# Shaping a minibinder against a DUF2141 protein

One leucine stands between two nearby arginines in a loop of the target, a DUF2141 domain-containing protein from Novosphingobium sp. It offers a binder a greasy side chain in positively charged surroundings.

Target sequence: MRALAAILAALALAAANQPGAPITVAVSGIAAAKGKVHVDICPETKFTREDCPWSAEAPAVAGTTTVIVRGVPPGRYAAQAYYDANGNGKADRNFIGMPTELVGFSNDVVVRLSRPKFAAAAFEHGQGPTRIGFAVRKIP

Starting binder, 63 residues: PLPSFWAMLNFIWDYGAPALRRLRRRRRRLGVPGADEVDEDDEERILEEAYDAFYDYVRRRNQ

Computed backbone of the complex, before any changes:
């Protein structure tokens, strides 16, 4: 009895220490197989910021680029993505001209002059893998 | 150094929402029909102003 109980307790501790599950993000609207797609998974307090705790990048694939963000604990999040054709992740040369990057948010929230609302972009992520998809579109 | 992509978007939004509110408030005072409606020409003009303000901000930081 004690040996069985010790084994069950050890298994429970190992399960509690498991890393979070991945969020697989299908990002559509990608114009060319050049540059990269960046995805952030943001809790409410970090949404639209550059310091979201979970992020990943993938080389761009024309049409739809899949980005896998790993190790995300259960919670309520919004995803934010951009397509960077030159791959530098900064608003550099585009400061002088109009921006050419594409941007998107989970649940296909569309923005122009106002911030996207977290509640509109929010989704639930549980213990298992989550799959979401949304489009990027021209910066306003 | 240049602002990040999200810093640029936040600047555009911080400019745009108040500018739109000011436009609607002025139209209500003047009695313009549809004062609370947003048309695409007003949004495009405010957006162009926001980008101009952003470029001025970046230029001044880099001096």
């Amino acid at each position: 009895m004690r040996a069985l109980a010790a084994i069950l307790a050890a298994l429970a501790l190992a399960a509690a220490n498991q890393p979070g599950a991945p969020i697989t993000v299908a990002v559509s609207g990608i114009a060319a197989a050049k540059g990269k797609v960046h995805v952030d998974i943001c809790p409410e307090t970090k949404f639209t910021r550059e310091d979201c705790p979970w992020s990943a990048e993938a080389p761009a694939v024309a049409g739809t680029t899949t980005v896998i963000v790993r190790g995300v604990p259960p919670g309520r999040y919004a995803a934010q993505a951009y397509y960077d054709a030159n791959g530098n992740g900064k608003a550099d040369r585009n400061f002088i001209g109009m921006p050419t990057e594409l941007v998107g948010f989970s649940n296909d929230v569309v923005v122009r002059l106002s911030r996207p609302k977290f509640a509109a972009a929010a989704f639930e992520h549980g213990q298992g893998p989550t799959r979401i998809g949304f489009a990027v579109r021209k910066i306003p | 150094p240049l602002p990040s992509f999200w810093a640029m978007l936040n600047f555009i939004w911080d400019y745009g929402a108040p500018a739109l509110r000011r436009l609607r408030r002025r139209r209500r005072r003047l009695g313009v029909p549809g004062a609370d409606e947003v048309d695409e020409d007003d949004e495009e003009r405010i957006l162009e102003e926001a980008y101009d303000a952003f470029y001025d901000y970046v230029r001044r930081r880099n001096q």

Structures and outcomes here are all computed, with each effect resting on a predicted interface and none on measurement. The binder meets the target through an N-terminal loop and two helices. Every replacement is in the binder, and each candidate is built on and compared with the reference, the best design so far.

## Candidate 1

Problem: What does L2E/L47V do, in the N-terminal loop and helix 2?

Solution: It comes out level with the reference in the prediction and is not kept. E2 gives up leucine's packing on target A91 and only grazes G89. The smaller V47 still reaches target L113 and P140, which may explain why little changes.

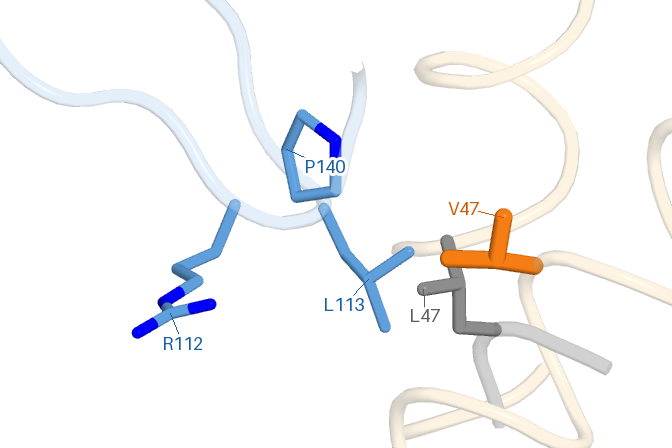
L47V near target R112, L113 and P140, with the old side chain gray, the new one orange and target residues blue. Here and below, any dashes link polar atoms that lie close in one sampled model; the text counts only contacts that most of the models share.

## Candidate 2

Problem: How does L2R/W6H/E43Y/Y55F fare, touching the N-terminal loop and both helices?

Solution: The candidate comes out behind in the prediction. W6 lies against target R49, E50, Q80, Y82, V103 and F105, whereas the smaller H6 keeps only Y82. Y43 trades a salt bridge to target R112 for a hydrogen bond, and F55 loses the hydrogen bond to target G97. R2 gains a salt bridge to target D92, apparently too little compensation.

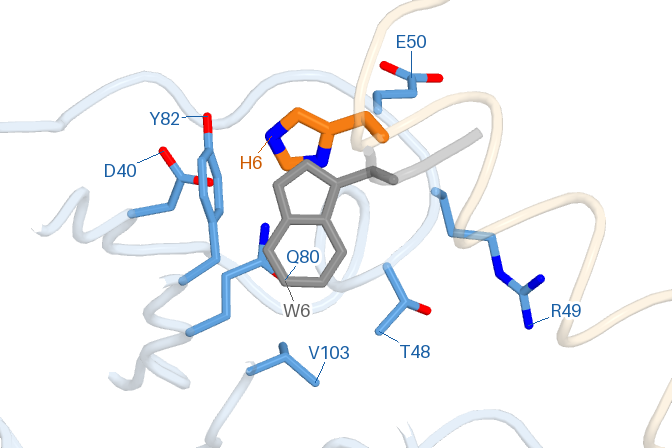
W6H beside target R49, E50, Q80, Y82 and V103.

## Candidate 3

Problem: What follows from A17K/E43D/E44R/Y57E, four charged replacements in the helices?

Solution: The prediction puts it far behind, with no reliable placement of the binder. In the reference, A17 makes a backbone hydrogen bond with target L113 and E43 pairs with target R112, while E44 and Y57 have no stable contacts. Lysine near an arginine-bearing loop could be unwelcome, but the cause is unresolved.

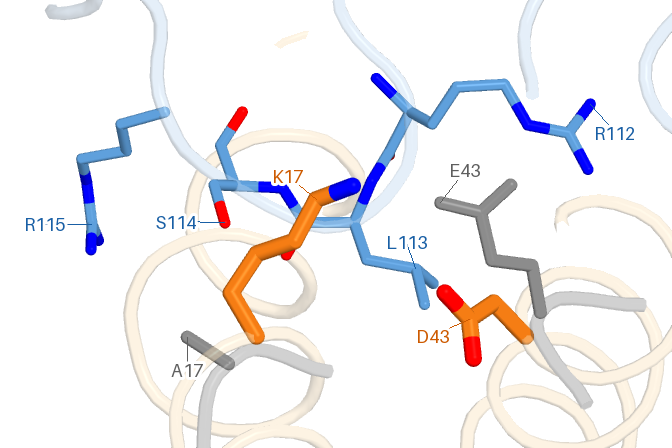
A17K/E43D laid onto the earlier design's pose, near target R112, L113, S114 and R115.

## Candidate 4

Problem: Does G16A/F54H, one replacement in each helix, change anything?

Solution: It finishes about even in the prediction, so the reference stays. Alanine's methyl group turns a glancing touch on target L113 into packing, but binder W13 loses target F105. Position 54 has no lasting contact either way.

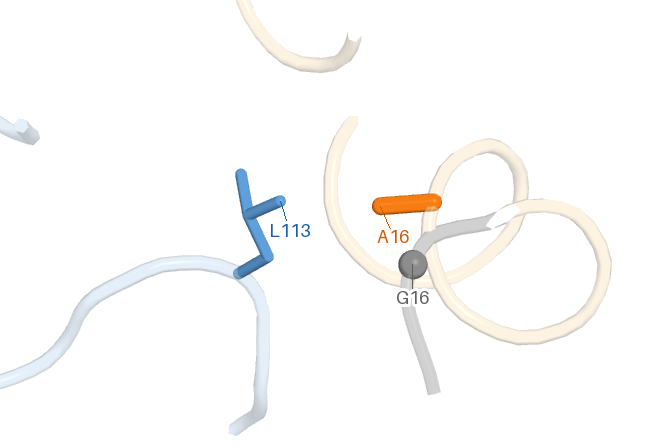
G16A next to target L113.

## Candidate 5

Problem: Where does W6F/E43Q/I46L/F54V, spread over both helices, land?

Solution: It lands far behind in the prediction, without a dependable pose. Phenylalanine is smaller than the widely packed W6, glutamine lacks the charge that pairs E43 with target R112, and leucine reshapes a side chain resting on target L113. Any of these could contribute.

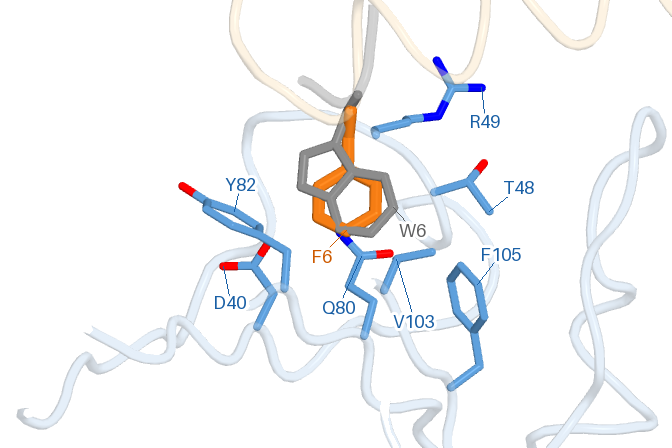
W6F among target Q80, Y82, V103 and F105.

## Candidate 6

Problem: What about L9M/L20K/E43A/Y55W, two replacements in each helix?

Solution: This one comes out ahead in the prediction, and all four replacements enter the reference. L20 has no stable contact, but the long K20 packs on target L113 and hydrogen-bonds to S114 and the backbone of R112. W55 lies on target A91 and R93, where tyrosine used I96 and G97. M9 retains target I139, and A43 touches target R112 without the salt bridge. Binder P3 and W13 also gain hydrogen bonds to the target backbone. A wider grip on the loops plausibly helps, though no single replacement can claim the gain.

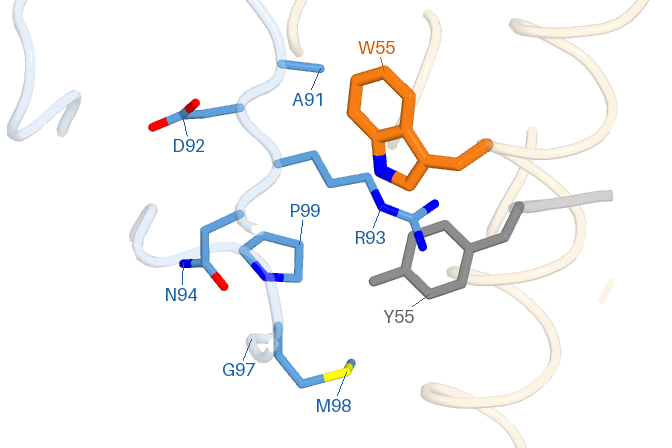
Y55W beside target A91, D92, R93 and G97.

## Candidate 7

Problem: How does helix 1 respond to M9L/N10L?

Solution: The pair comes out far behind in the prediction. L9 keeps target I139 and adds V103. N10 hydrogen-bonds to target R115 and the backbone of T48, which leucine's hydrocarbon side chain cannot do. Since L9 merely restores the starting residue, N10L is the likelier cause.

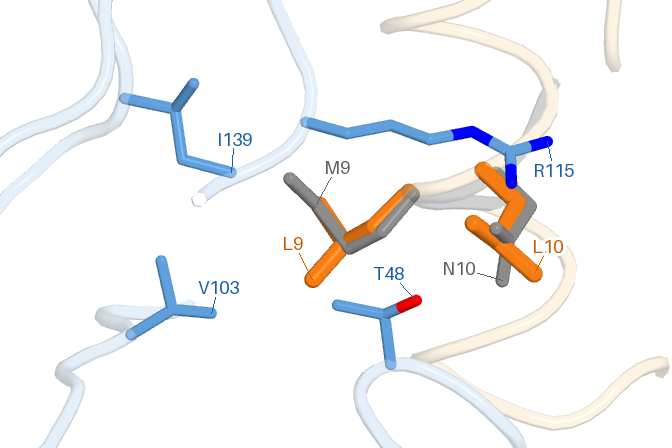
M9L/N10L near target T48, V103, R115 and I139.

## Candidate 8

Problem: What happens with G16P/A17F/K20E in helix 1, joined by Y51G in helix 2?

Solution: In the prediction it falls far behind. Positions 16, 17 and 20 all lose touch with the target, removing K20's hydrogen bonds. Glycine abandons Y51's packing on target R93, G97, M98 and P99 and its bond to the D92 backbone. Proline and glycine may also destabilize the helices.

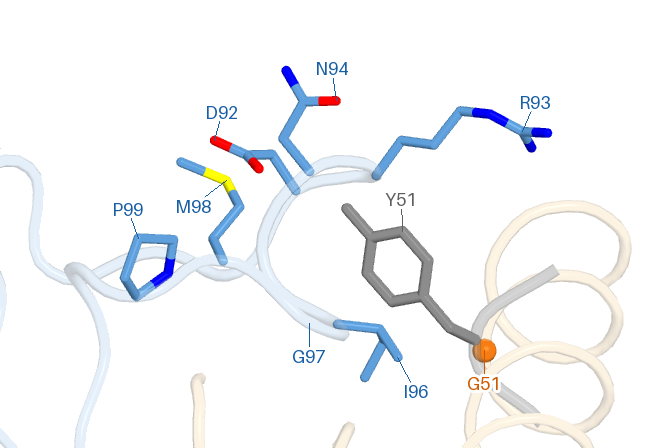
Y51G facing target D92, R93, G97, M98 and P99.

## Candidate 9

Problem: What is the effect of L2E/M8Y, near the N-terminus?

Solution: It comes out behind in the prediction. E2 only brushes target K90, on which leucine packs, and the bulkier Y8 meets target I96 instead of A91. Binder K20 and Y51 each lose a hydrogen bond to the target backbone, suggesting a shift across the interface.

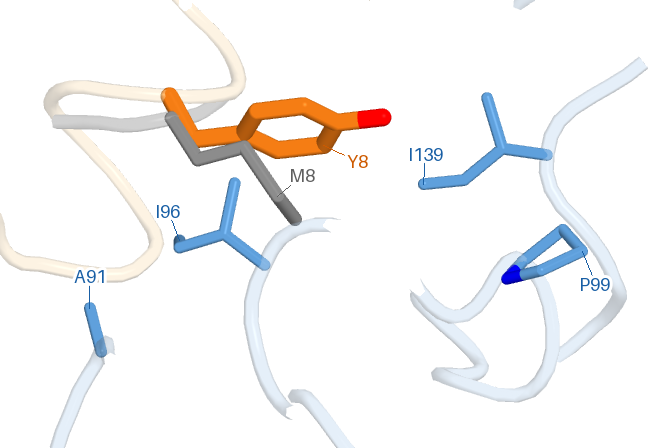
M8Y near target A91, I96 and P99.

## Candidate 10

Problem: How does P3L/L47F compare, in the N-terminal loop and helix 2?

Solution: The prediction places it behind the reference. L3 loses proline's backbone hydrogen bond with target A91, perhaps because the loop is less constrained. F47 keeps target I139 and reaches P99 and P140 but leaves L113, while binder E48 and Y51 lose target M98.

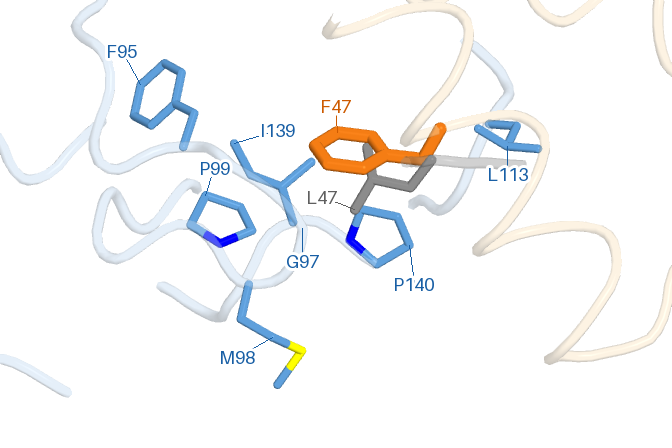
L47F among target P99, L113, I139 and P140.

## Candidate 11

Problem: What comes of L2D/P3Q/S4I in the N-terminal loop, together with W13Q in helix 1?

Solution: Far behind is where it comes out, and the prediction settles on no trustworthy pose. W13 spans target T48, F105 and L113 through P116, a surface glutamine is probably too small to cover. Isoleucine also lacks the hydroxyl S4 can offer target E50, so blame may be shared.

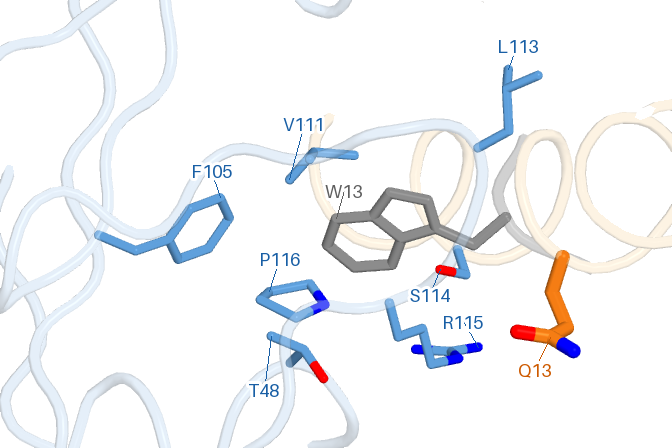
W13Q beside target T48, F105, L113, S114, R115 and P116.

## Candidate 12

Problem: How does W6Y/L47K, one replacement per helix, turn out?

Solution: It comes out behind in the prediction. Y6 holds target Q80 and Y82 but loses tryptophan's other packing and its hydrogen bond to target D40. K47 exchanges target L113 and I139 for P140, and its charge probably suits this nonpolar patch poorly.

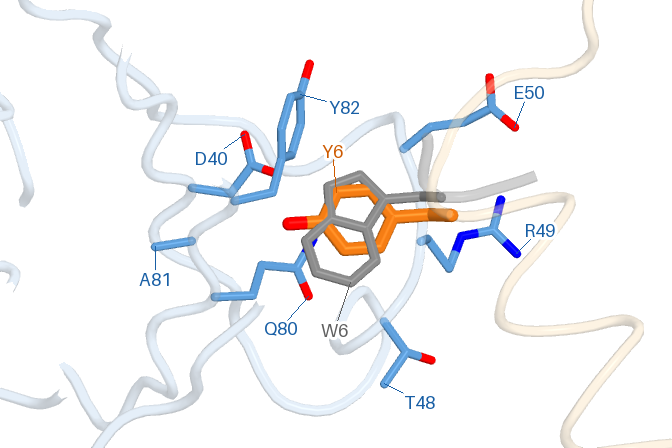
W6Y near target D40, E50, Q80 and Y82.

## Candidate 13

Problem: What does S4R/W6N/D14Y/A43M do across the N-terminal loop and both helices?

Solution: The candidate ends far behind in the prediction, with its position on the target uncertain. Asparagine removes the large ring at position 6, and tyrosine cannot reproduce D14's salt bridge to target R115. Larger side chains also arrive beside target E50 and R112, so no cause is isolated.

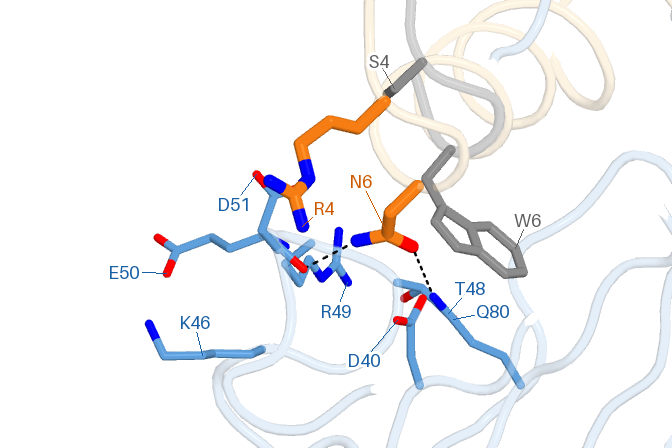
S4R/W6N near target D40, R49, E50 and Q80.

## Candidate 14

Problem: What does D14E/G16A bring to helix 1?

Solution: It comes out ahead in the prediction, and both replacements join the reference. The longer E14 preserves the salt bridge to target R115, and A16 packs on target L113. Binder K20 and V38 gain hydrogen bonds to the target backbone at L113 and R112, respectively. Both new residues favor helices more than the old ones, which may help. G16A gave no gain in candidate 4, with a different partner and reference, so credit stays with the pair.

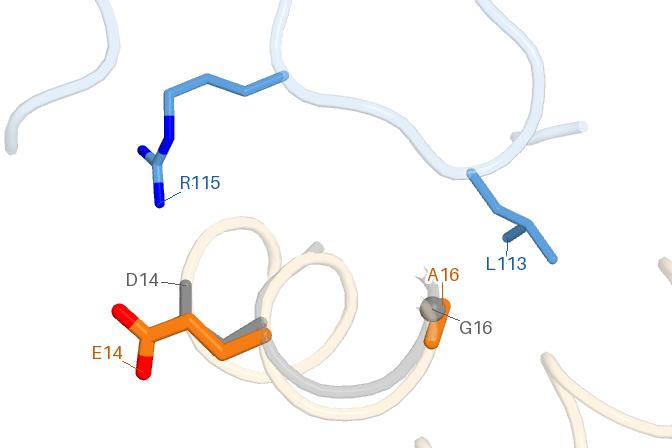
D14E/G16A beside target L113 and R115.

## Candidate 15

Problem: How does F5T in helix 1 fare alongside I46M/L47M/E48L in helix 2?

Solution: The prediction has it coming out behind. F5 packs on target Y82, E101, V103 and I139, but the small T5 keeps only Y82. M46 retains target L113, while M47 and L48 leave target M98 and meet P140. Binder K20 and V38 lose their bonds to the target backbone, so several losses may add up.

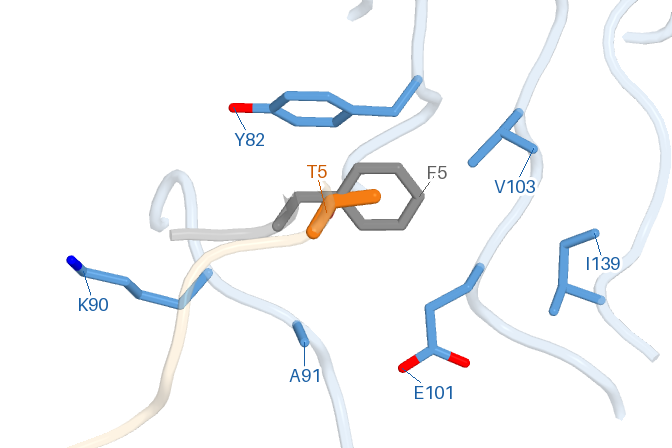
F5T among target Y82, E101, V103 and I139.

## Candidate 16

Problem: What do the conservative helix replacements R27K/L47V achieve?

Solution: They come out behind in the prediction. Position 27 has no stable contact before or after. V47 keeps target P99 and gains P140 but loses M98, L113 and I139. Valine was tolerated in candidate 1, when L47 touched fewer partners, so leucine's reach may matter more in this reference.

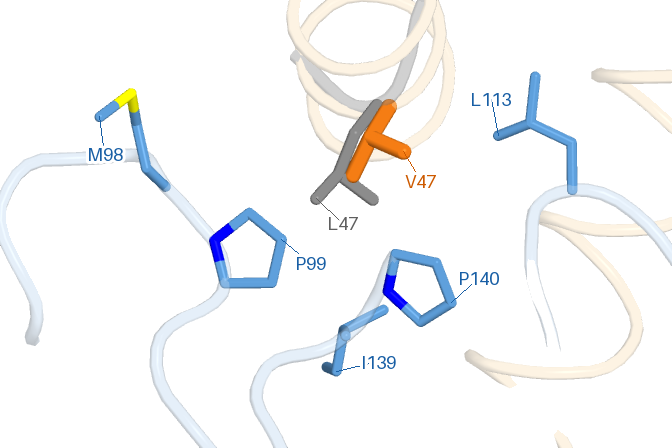
L47V near target M98, P99, L113, I139 and P140.

## Candidate 17

Problem: What results from W6F/W13F/W55Y in the helices, plus V38E in the connecting loop?

Solution: It comes out far behind in the prediction, and no convincing pose emerges. All three rings shrink, and phenylalanine lacks the ring NH available to W6 for target D40 and to W13 for the target S114 backbone. Aromatic character alone seems insufficient, although V38E, beside target R112, could also contribute.

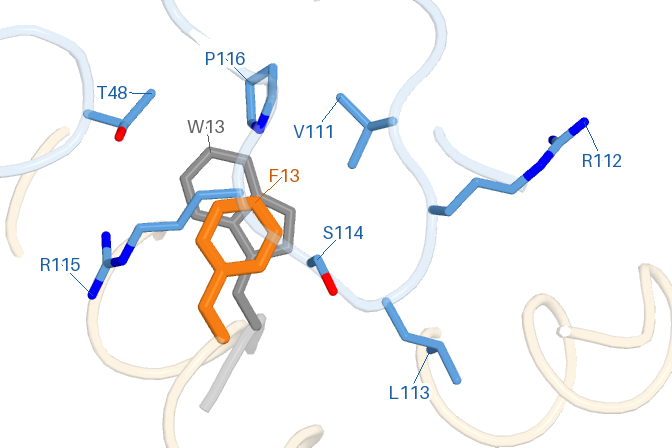
W13F facing target T48, L113, S114, R115 and P116.

## Candidate 18

Problem: Where does E14G/A43T, one replacement in each helix, stand?

Solution: The prediction leaves it far behind. T43 keeps its packing and adds a hydrogen bond to target R112. G14, however, loses the salt bridge to target R115 and may loosen helix 1. Consistent with that, binder W13 leaves target L113 and binder K20 loses both bonds to the target backbone.

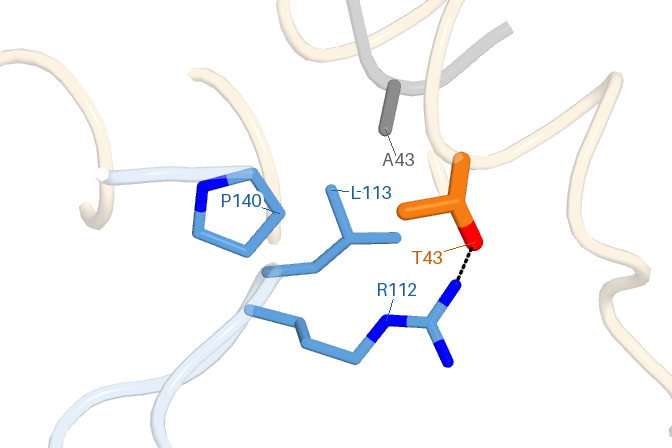
A43T beside target R112, L113 and P140.

## Candidate 19

Problem: How does L2N/P3A in the N-terminal loop combine with E48P/Y51E in helix 2?

Solution: The combination comes out far behind in the prediction. N2 and A3 preserve their contacts with target K90 and A91, pointing suspicion at helix 2. P48 loses target M98 and may distort the helix. E51 keeps only target P99, giving up tyrosine's packing on G97 and M98 and its hydrogen bonds to D92 and N94.

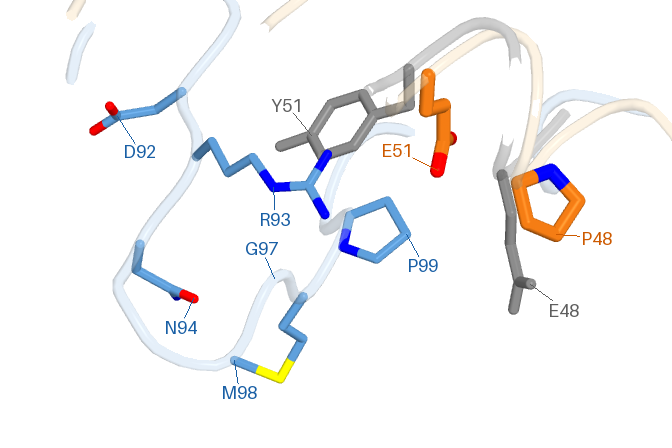
E48P/Y51E near target D92, N94, G97, M98 and P99.

## What the target wants

Candidate 14 is the best design overall and comes out far ahead of the start in the prediction, with a confidently modelled interface. It carries L9M/D14E/G16A/L20K/E43A/Y55W.

Final sequence: PLPSFWAMMNFIWEYAAPAKRRLRRRRRRLGVPGADEVDEDDAERILEEAYDAFWDYVRRRNQ

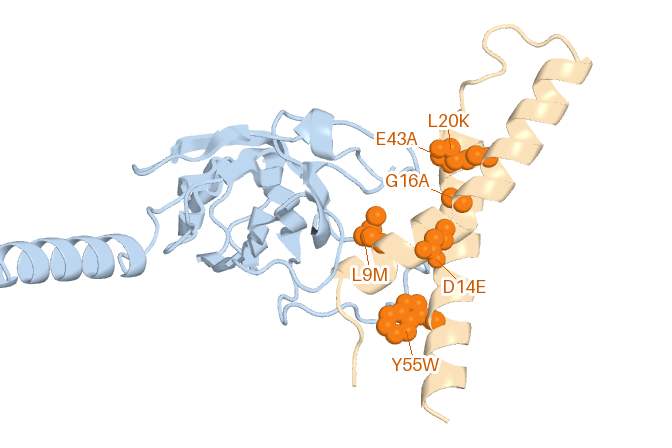
The whole final complex, with the target pale blue, the binder pale orange and side chains that differ from the start as orange spheres.

Every candidate combines replacements, so preferences at single positions remain inferences. The predictions favor large aromatic side chains on helix 1: F5 and W6 over target Y82 and V103, and W13 between target T48, F105 and the loop around L113. They also favor polar partners for target R115, namely N10 and an acidic residue at binder position 14.

Around target L113, the favored design offers small A16 and A43, aliphatic I46 and L47, and a long K20 that hydrogen-bonds to the loop. Binder Y51 and W55 cover the target loop from A91 to P99, with P3 bonding to its backbone.

The predictions argue against shrinking the aromatic anchors, removing the partners of target R115, putting charge or an aromatic ring at binder position 47, and introducing glycine or proline into the contacting helices.